Mutating a nanobody against phosphoglycolate phosphatase

The target is phosphoglycolate phosphatase from Verrucomicrobiota.

Target sequence: MPNNSYQLPSAVLWDMDGTLIDQTAGIIRCFADVITQFGKGTPDPMEIRRSMGGTMRHTMGLFIDQSQIDEACVAFRARFPEIMFEGLIILPGALELIKALHQAGIPQGILTNKHGPTARTVSAHCGFDQYIPVCIGNTDTEWNKPQAELTHFAREQIGAEIEGTLYIGDSPTDASTALNAHLTAYGVSTGAHSCAELKQAGATEAFNSLEDLIRFWKL

Starting nanobody, numbered sequentially along the chain: EVQLVESGGGLVQPGGSLRLSCAASGFTFRHYIMSWVRQAPGKGLEWVSYIWLGGDDKNYADSVKGRFTISRDNSKNTLYLQMNSLRAEDTASYYCARINLANMKPDVWGQGTLVTVSS

The predicted pose of the binder on its target:
Amino acid sequence: MPNNSYQLPSAVLWDMDGTLIDQTAGIIRCFADVITQFGKGTPDPMEIRRSMGGTMRHTMGLFIDQSQIDEACVAFRARFPEIMFEGLIILPGALELIKALHQAGIPQGILTNKHGPTARTVSAHCGFDQYIPVCIGNTDTEWNKPQAELTHFAREQIGAEIEGTLYIGDSPTDASTALNAHLTAYGVSTGAHSCAELKQAGATEAFNSLEDLIRFWKL
Amino acid sequence: EVQLVESGGGLVQPGGSLRLSCAASGFTFRHYIMSWVRQAPGKGLEWVSYIWLGGDDKNYADSVKGRFTISRDNSKNTLYLQMNSLRAEDTASYYCARINLANMKPDVWGQGTLVTVSS
Repeated sequence: MPNNSYQLPSAVLWDMDGTLIDQTAGIIRCFADVITQFGKGTPDPMEIRRSMGGTMRHTMGLFIDQSQIDEACVAFRARFPEIMFEGLIILPGALELIKALHQAGIPQGILTNKHGPTARTVSAHCGFDQYIPVCIGNTDTEWNKPQAELTHFAREQIGAEIEGTLYIGDSPTDASTALNAHLTAYGVSTGAHSCAELKQAGATEAFNSLEDLIRFWKL
Repeated sequence: EVQLVESGGGLVQPGGSLRLSCAASGFTFRHYIMSWVRQAPGKGLEWVSYIWLGGDDKNYADSVKGRFTISRDNSKNTLYLQMNSLRAEDTASYYCARINLANMKPDVWGQGTLVTVSS
């Protein structure tokens, strides 16, 4: 009997951070550089890492005087483009899977809450833009994930129908991004959440890596 | 009907300024990348600038960086090009173009507006 559990999707929308890439090292380096620039010594990278669940301002506030936080955030935004690719990891299987889906004629788009211009610069650096021309991030529209309007806008830009379109990400917000727009969600545990947590959040399937997803699709 | 209509061209002396406008109609303006393209007499098309949907991502040809500023008003469906410190080599017909996000190619063009920079 045929087994359809591995059927390829009709289209894919991708999250970026924690799904296609890991940029944590560059972000930590940029914070450390700015903190040092403001005369606050050489910070412990792990202290920075532990604080990164919040905003840039929150992390800066742990090290920088309150009166200087705005200036430090400006310095961060000026510094980050110079070093943002240092230690950047293309997650295992990401580029291989993107290429395989492209070769199969499957439309793809990147849909991220990462700042749109930054996301496109990272996409070009990683070579994703050769296969995925549509890359939509924060400030590109009036919406943010998990708003269904954003997901439908992105789906329409890649010419995808609702049926058969997947959103693939690493967080409960990614599951909501798919489900609010009536798309199917797949999860990867390459971010901060387990496969169990992603399934509980509404992912139909969850994998430990994109390499496992490649095997699941027999690509 | 999808239309782009440019205005604001004319004759200006070197070092002068002009502001071009492009009025868009018949489509959801804020959902498209918009661009300015120019064609100098006897030359091919030269990309000048583009601006993304929300207006935060702007890019310029090296030949105009620091002198030209692209902007958009999504509430008025209007694209702008502020041209400062104009030079004789900026003489061209300037076209407004709508860019298809999926393939990054122009899919609608305006009729153009002539800018002449001459003593």

Every structure and outcome here is a computer prediction of the interface, not a laboratory measurement.

The first mutant combines p.Asp57Leu in the binder's CDR2 loop with p.Ala102Gly in CDR3. Asp57 packs against target Pro117 and forms a salt bridge with target Arg120, while Ala102 only grazes target Pro133, Val134 and Gln157. Predicted affinity falls sharply, and no reliable binding pose emerges. Leucine cannot pair with arginine's positive charge, a plausible cause, though glycine may also loosen CDR3.

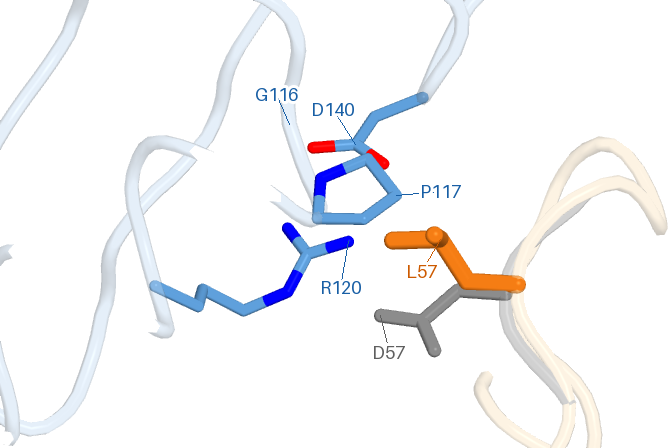
The p.Asp57Leu variant is overlaid on the earlier pose near target Pro117 and Arg120, with the old side chain gray, the new one orange and target residues blue. These views use one predicted model apiece and draw its polar contacts as dashes; the text follows the consensus of the predictions, so the two can differ.

Again from the starting design, p.Leu53Val and p.Gly54Ser alter CDR2, where Leu53 rests on target Phe153 and Gly54 brushes target Thr139 and Asp140. This mutant is far inferior by the score, with an uncertain pose. The shorter valine may not reach the aromatic ring, but its effect cannot be separated from serine's.

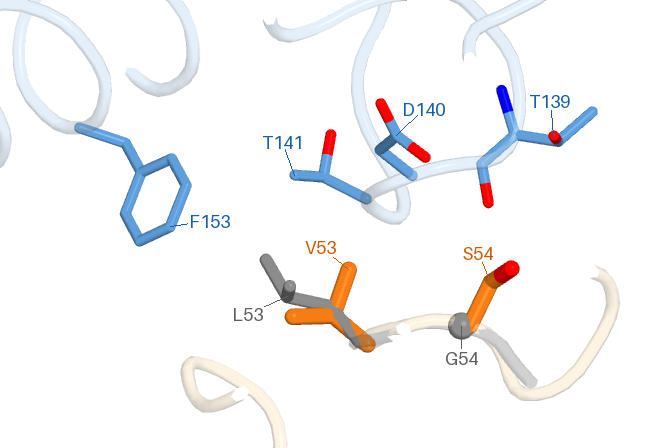
Mutations p.Leu53Val and p.Gly54Ser are overlaid on the earlier pose beside target Thr139, Asp140 and Phe153.

Next, p.Gly54Tyr puts a ring at that lightly touching position, and p.Asp56Ala removes a CDR2 hydrogen bond to target Thr139. Predicted affinity falls steeply. Without a dependable pose, the contacts cannot tell us which mutation is responsible.

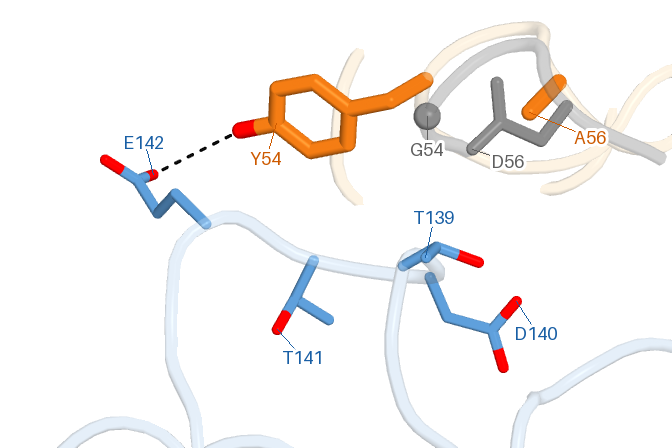
Mutations p.Gly54Tyr and p.Asp56Ala appear with target Thr139 to Glu142.

The pair p.Trp52Phe and p.Asp57Thr changes two CDR2 partners of target Arg120: Trp52 packs against it, and Asp57 supplies the opposite charge. By the score the result is far inferior, and its placement is unresolved. A smaller ring and a neutral side chain probably hold this helix arginine poorly.

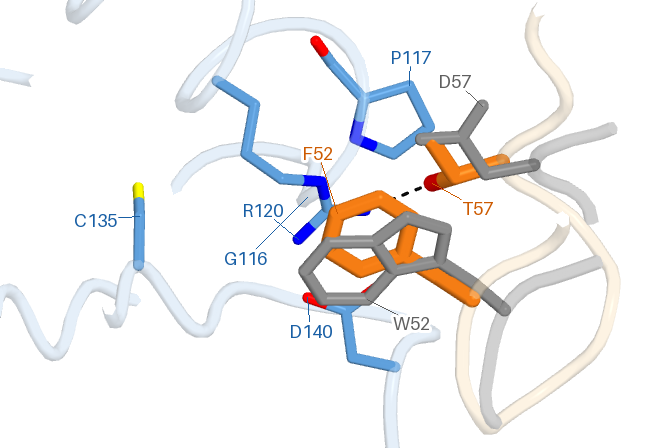
Mutations p.Trp52Phe and p.Asp57Thr are shown near target Pro117, Arg120 and Asp140.

Another mutant pairs p.Gly54Leu, at the glycine skimming target Thr139 and Asp140, with p.Lys105Leu, at a CDR3 lysine with no steady target contact. Predicted affinity rises, making this the running best. Leu54 packs against target Asp140 and Thr141, and binder Asp56 gains packing on target Thr139. Fuller coverage of this target loop may help, although Leu105, still without steady contact, could act indirectly.

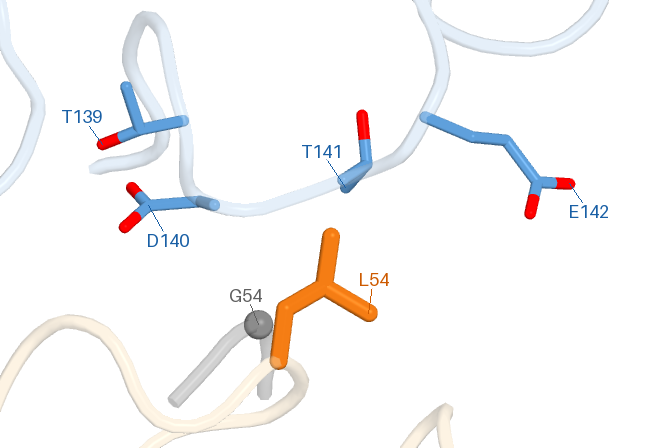
Mutation p.Gly54Leu is shown against target Thr139 to Glu142.

On this background come p.Trp52Asp and p.Asp57Trp. Trp52 now lies against target Arg120 and Asp140, and Asp57 keeps its contacts with target Pro117 and Arg120. The exchange proves far inferior by the score and yields no trustworthy pose. The same two chemical groups are present, so their positions seem to matter; an aspartate at 52 could also repel target Asp140.

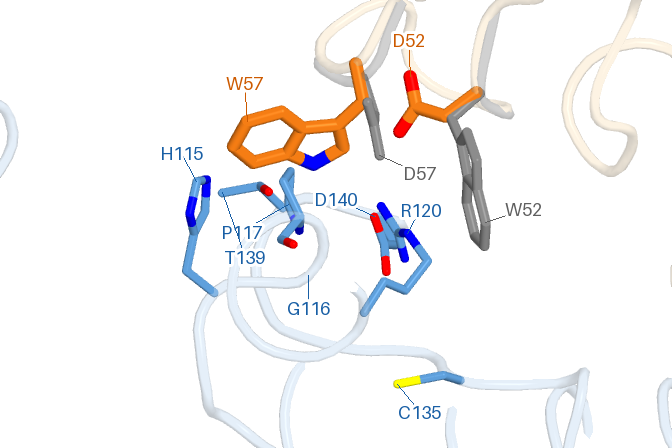
Mutations p.Trp52Asp and p.Asp57Trp are overlaid on the earlier pose around target Pro117, Arg120 and Asp140.

The reversal p.Leu54Gly removes the side chain lying on target Asp140 and Thr141, while p.Asn100Arg changes a CDR3 residue without steady contact. Predicted affinity is essentially unchanged, and the running best stands. Gly54 forms a backbone-to-backbone hydrogen bond with target Asp140, binder Asp56 loses its packing on target Thr139, and Arg100 finds no lasting partner. The new bond may offset the lost packing, so leucine appears optional here.

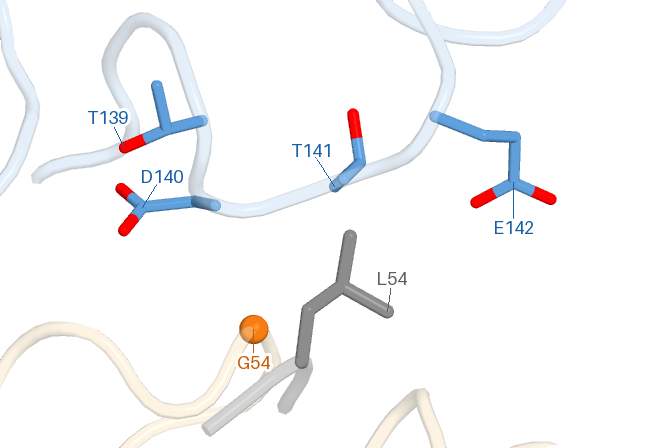
Mutation p.Leu54Gly is shown beside target Thr139, Asp140 and Thr141.

In CDR3, p.Asn100Lys replaces the same noncontacting asparagine, and p.Ala102Ile enlarges the alanine that grazes target Pro133, Val134 and Gln157. The mutant is superior by the score and becomes the running best. Ile102 packs against target Pro133, Val134 and Ile158, whereas Lys100 makes no steady contact. Burying this hydrophobic patch is the likeliest explanation, though the two mutations are not tested separately.

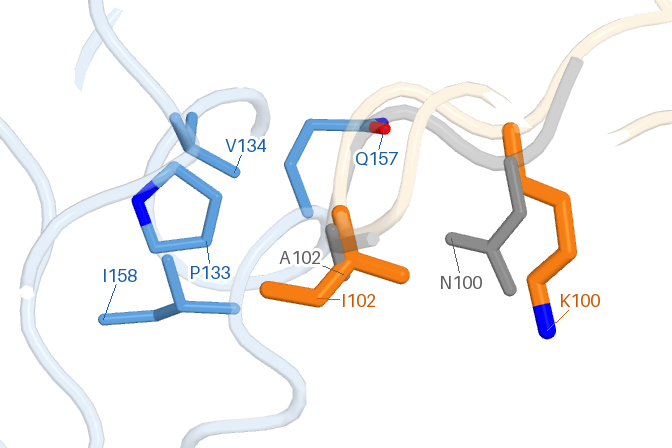
Mutations p.Asn100Lys and p.Ala102Ile appear with target Pro133, Val134, Gln157 and Ile158.

Two conservative mutations follow: p.Arg30Lys in CDR1, where arginine forms a salt bridge with target Glu142, and p.Leu53Ile, where leucine meets target Phe153. Predicted affinity falls a long way, and the pose becomes unreliable. Lysine keeps the charge but has less reach. Isoleucine, like valine earlier, branches next to the backbone and may fit position 53 badly. Either could be responsible.

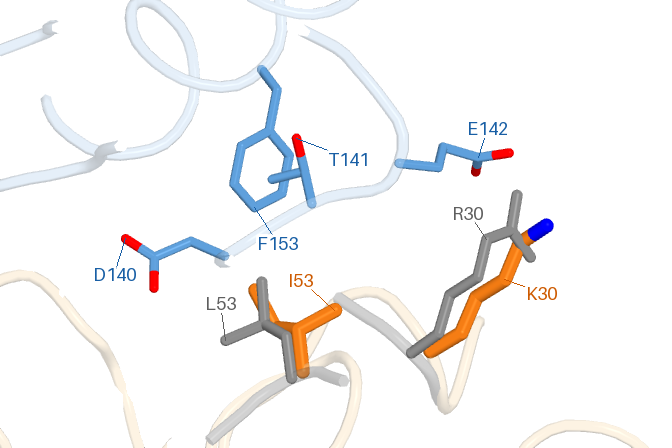
Mutations p.Arg30Lys and p.Leu53Ile are shown near target Glu142 and Phe153.

With p.Asp57Glu and p.Ile102Arg, the acid contacting target Pro117 and Arg120 grows longer, and the residue covering target Pro133, Val134 and Ile158 becomes charged. The score rates this far inferior. Glu57 keeps the salt bridge but loses the proline packing, and Arg102 only skims its old partners and target Gln157 and Gly159. A charged group probably suits that greasy patch poorly.

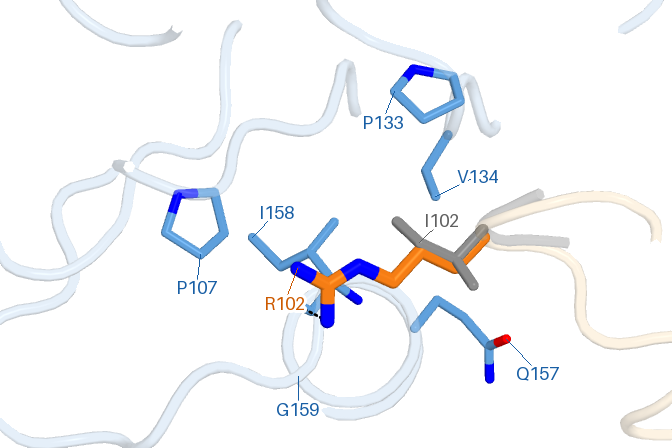
Mutation p.Ile102Arg is shown by target Pro133, Val134 and Ile158.

Next come p.Leu101Ile and p.Ile102Met in CDR3. Leu101 rests on target Val134, and Ile102 on target Pro133, Val134 and Ile158. Predicted affinity holds about level, so neither is kept. Ile101 adds target Phe153 and Gln157, while Met102 lets go of Pro133. Gains and losses may balance on a surface that accepts several aliphatic shapes.

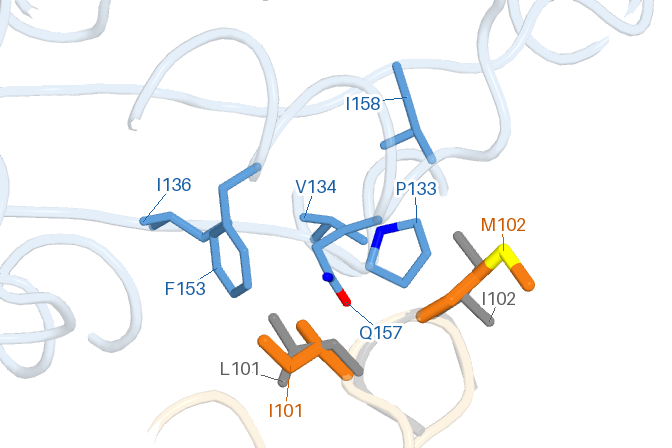
Mutations p.Leu101Ile and p.Ile102Met appear with target Pro133, Val134, Phe153, Gln157 and Ile158.

The mutations p.Trp52His and p.Leu101Tyr replace the ring lying on target Arg120 and Asp140 and the leucine on target Val134. This mutant is inferior by the score. His52 retains only Arg120; Tyr101 packs on target Pro133 and Val134 and hydrogen bonds to the backbone of target Cys135. Binder His31 gains packing on target Trp143, but binder Leu54 loses target Thr141 and Asp56 loses its hydrogen bond to target Thr139. The weakened CDR2 contacts seem to outweigh the additions.

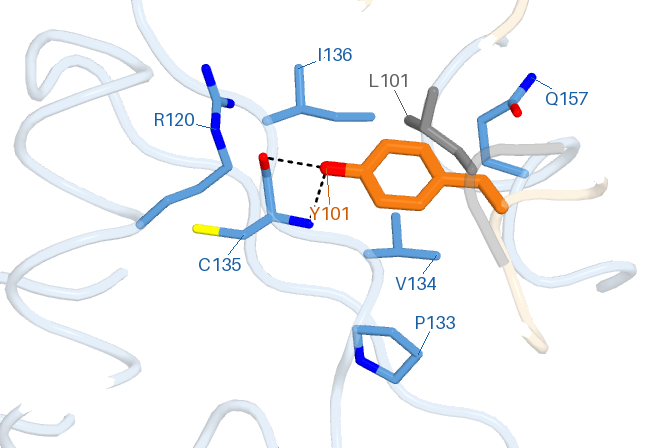
Mutation p.Leu101Tyr is shown near target Pro133, Val134 and Cys135.

Combining p.Asp57Leu with p.Leu101Gln changes the partner of target Pro117 and Arg120 along with that of target Val134. Predicted affinity falls heavily, with no convincing pose. Leu57 again removes the salt bridge, and a polar amide on the target's hydrophobic strand may add to the cost.

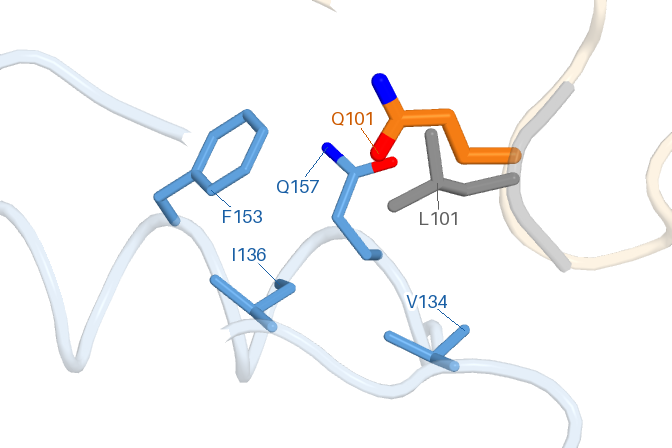
Mutation p.Leu101Gln is overlaid on the earlier pose near target Val134, Ile136 and Phe153.

In p.Trp52Leu with p.Leu101Phe, the contact with target Arg120 and Asp140 loses its ring, and the contact with target Val134 gains one. The outcome is far inferior by the score, and the pose is doubtful. All four replacements of Trp52 occur in inferior mutants, suggesting that its broad face matters, although each has a companion mutation.

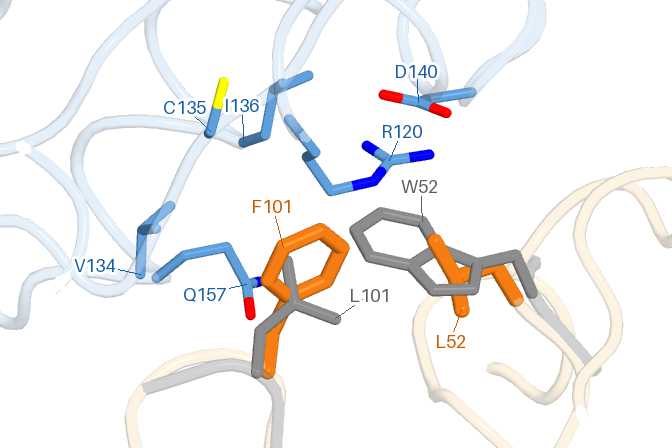
Mutations p.Trp52Leu and p.Leu101Phe appear with target Arg120, Val134 and Asp140.

Back in CDR2, p.Leu54Phe replaces the leucine on target Asp140 and Thr141. It comes with p.Asp56Glu, at an aspartate that packs and hydrogen bonds with target Thr139 but lies near the like charge of Asp140. Predicted affinity hardly moves, and the running best stays. Phe54 shifts onto target Thr141 and Glu142; Glu56 hydrogen bonds to target His115 and Thr139 and packs on His115 and Pro117. These positions apparently tolerate different contacts without profiting from them.

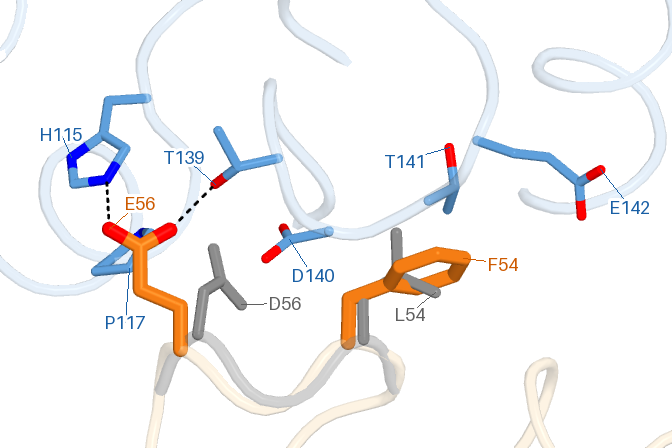
Mutations p.Leu54Phe and p.Asp56Glu are shown with target His115, Pro117, Thr139, Thr141 and Glu142.

Then p.Leu54Tyr and p.Asp57Glu change the residues touching target Asp140 and Thr141, and target Pro117 and Arg120, respectively. Predicted affinity falls. Tyr54 packs on Thr141 and hydrogen bonds to target Glu142, while Glu57 again keeps the salt bridge without the proline contact. Charge alone may be insufficient at 57, though tyrosine at 54 has also appeared only in inferior mutants.

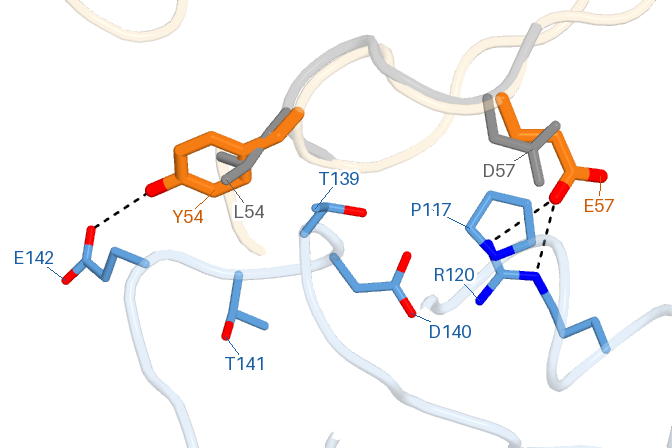
Mutations p.Leu54Tyr and p.Asp57Glu appear with target Pro117, Arg120, Thr141 and Glu142.

The pair p.Asp56Gly and p.Leu101Met removes the acid bonded to target Thr139, near Asp140, and lengthens the side chain on target Val134. It is superior by the score and takes over as the running best. Gly56 has no steady contact, but Met101 spans target Val134, Ile136, Phe153 and Gln157. Flexible methionine may fit well between strand and helix, and relief of charge repulsion may repay the lost hydrogen bond. Their separate shares are unknown.

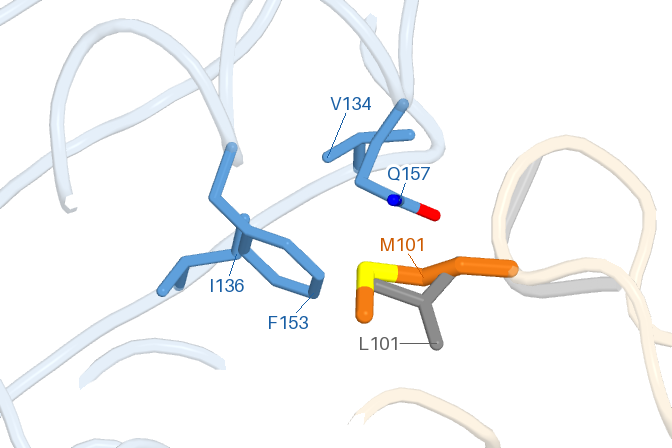
Mutation p.Leu101Met is shown among target Val134, Ile136, Phe153 and Gln157.

With p.Arg30Ser and p.Asp57Ser, the binder gives up its salt bridges to target Glu142 and Arg120. Predicted affinity falls, and neither mutation is kept. Ser30 has no steady partner, and Ser57 only brushes target Pro117 and Arg120. Serine presumably lacks the charge and reach these positions need.

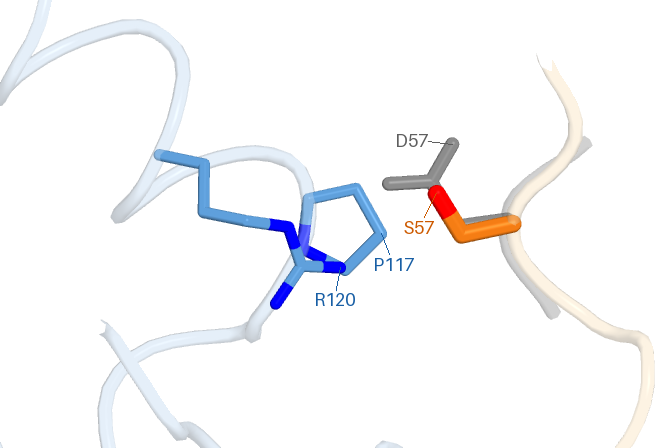
Mutation p.Asp57Ser is shown beside target Pro117 and Arg120.

The overall best carries p.Gly54Leu, p.Asp56Gly, p.Asn100Lys, p.Leu101Met, p.Ala102Ile and p.Lys105Leu. It is far superior to the starting design by the score, and its interface is predicted with confidence.

Final sequence: EVQLVESGGGLVQPGGSLRLSCAASGFTFRHYIMSWVRQAPGKGLEWVSYIWLLGGDKNYADSVKGRFTISRDNSKNTLYLQMNSLRAEDTASYYCARIKMINMLPDVWGQGTLVTVSS

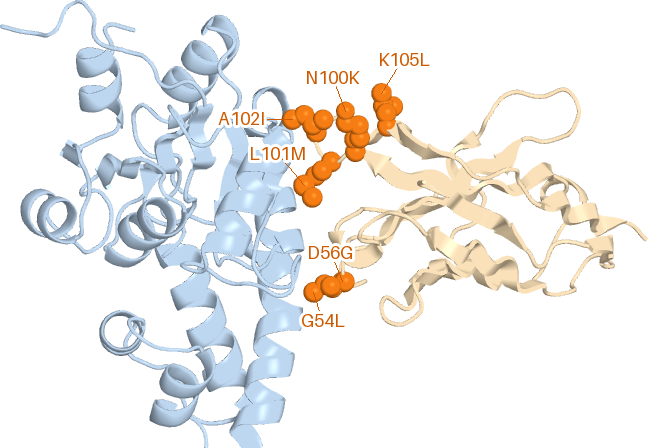
The final complex shows the target in pale blue and the binder in pale orange, with side chains that differ from the start as orange spheres.

For this target, the predictions favor aliphatic CDR3 side chains on the hydrophobic patch: binder Met101 across target Val134, Ile136, Phe153 and Gln157, and binder Ile102 on target Pro133, Val134 and Ile158. They favor holding target Arg120 with both a broad ring and a short acid, binder Trp52 and Asp57, the latter also touching target Pro117. The binder's Arg30 pairs with target Glu142, its Leu53 rests on target Phe153, and its His31, never varied, packs on target Trp143 and Phe153. Binder positions 54 and 56 are more forgiving, and 100 and 105 make no steady contact.

Since mutations always come in pairs, the cautions are inferences. The predictions argue against shrinking binder Trp52, replacing Arg30 or Asp57 even with the same charge, putting valine or isoleucine at 53 or tyrosine at 54, and placing aromatic or polar side chains at 101, or arginine or glycine at 102.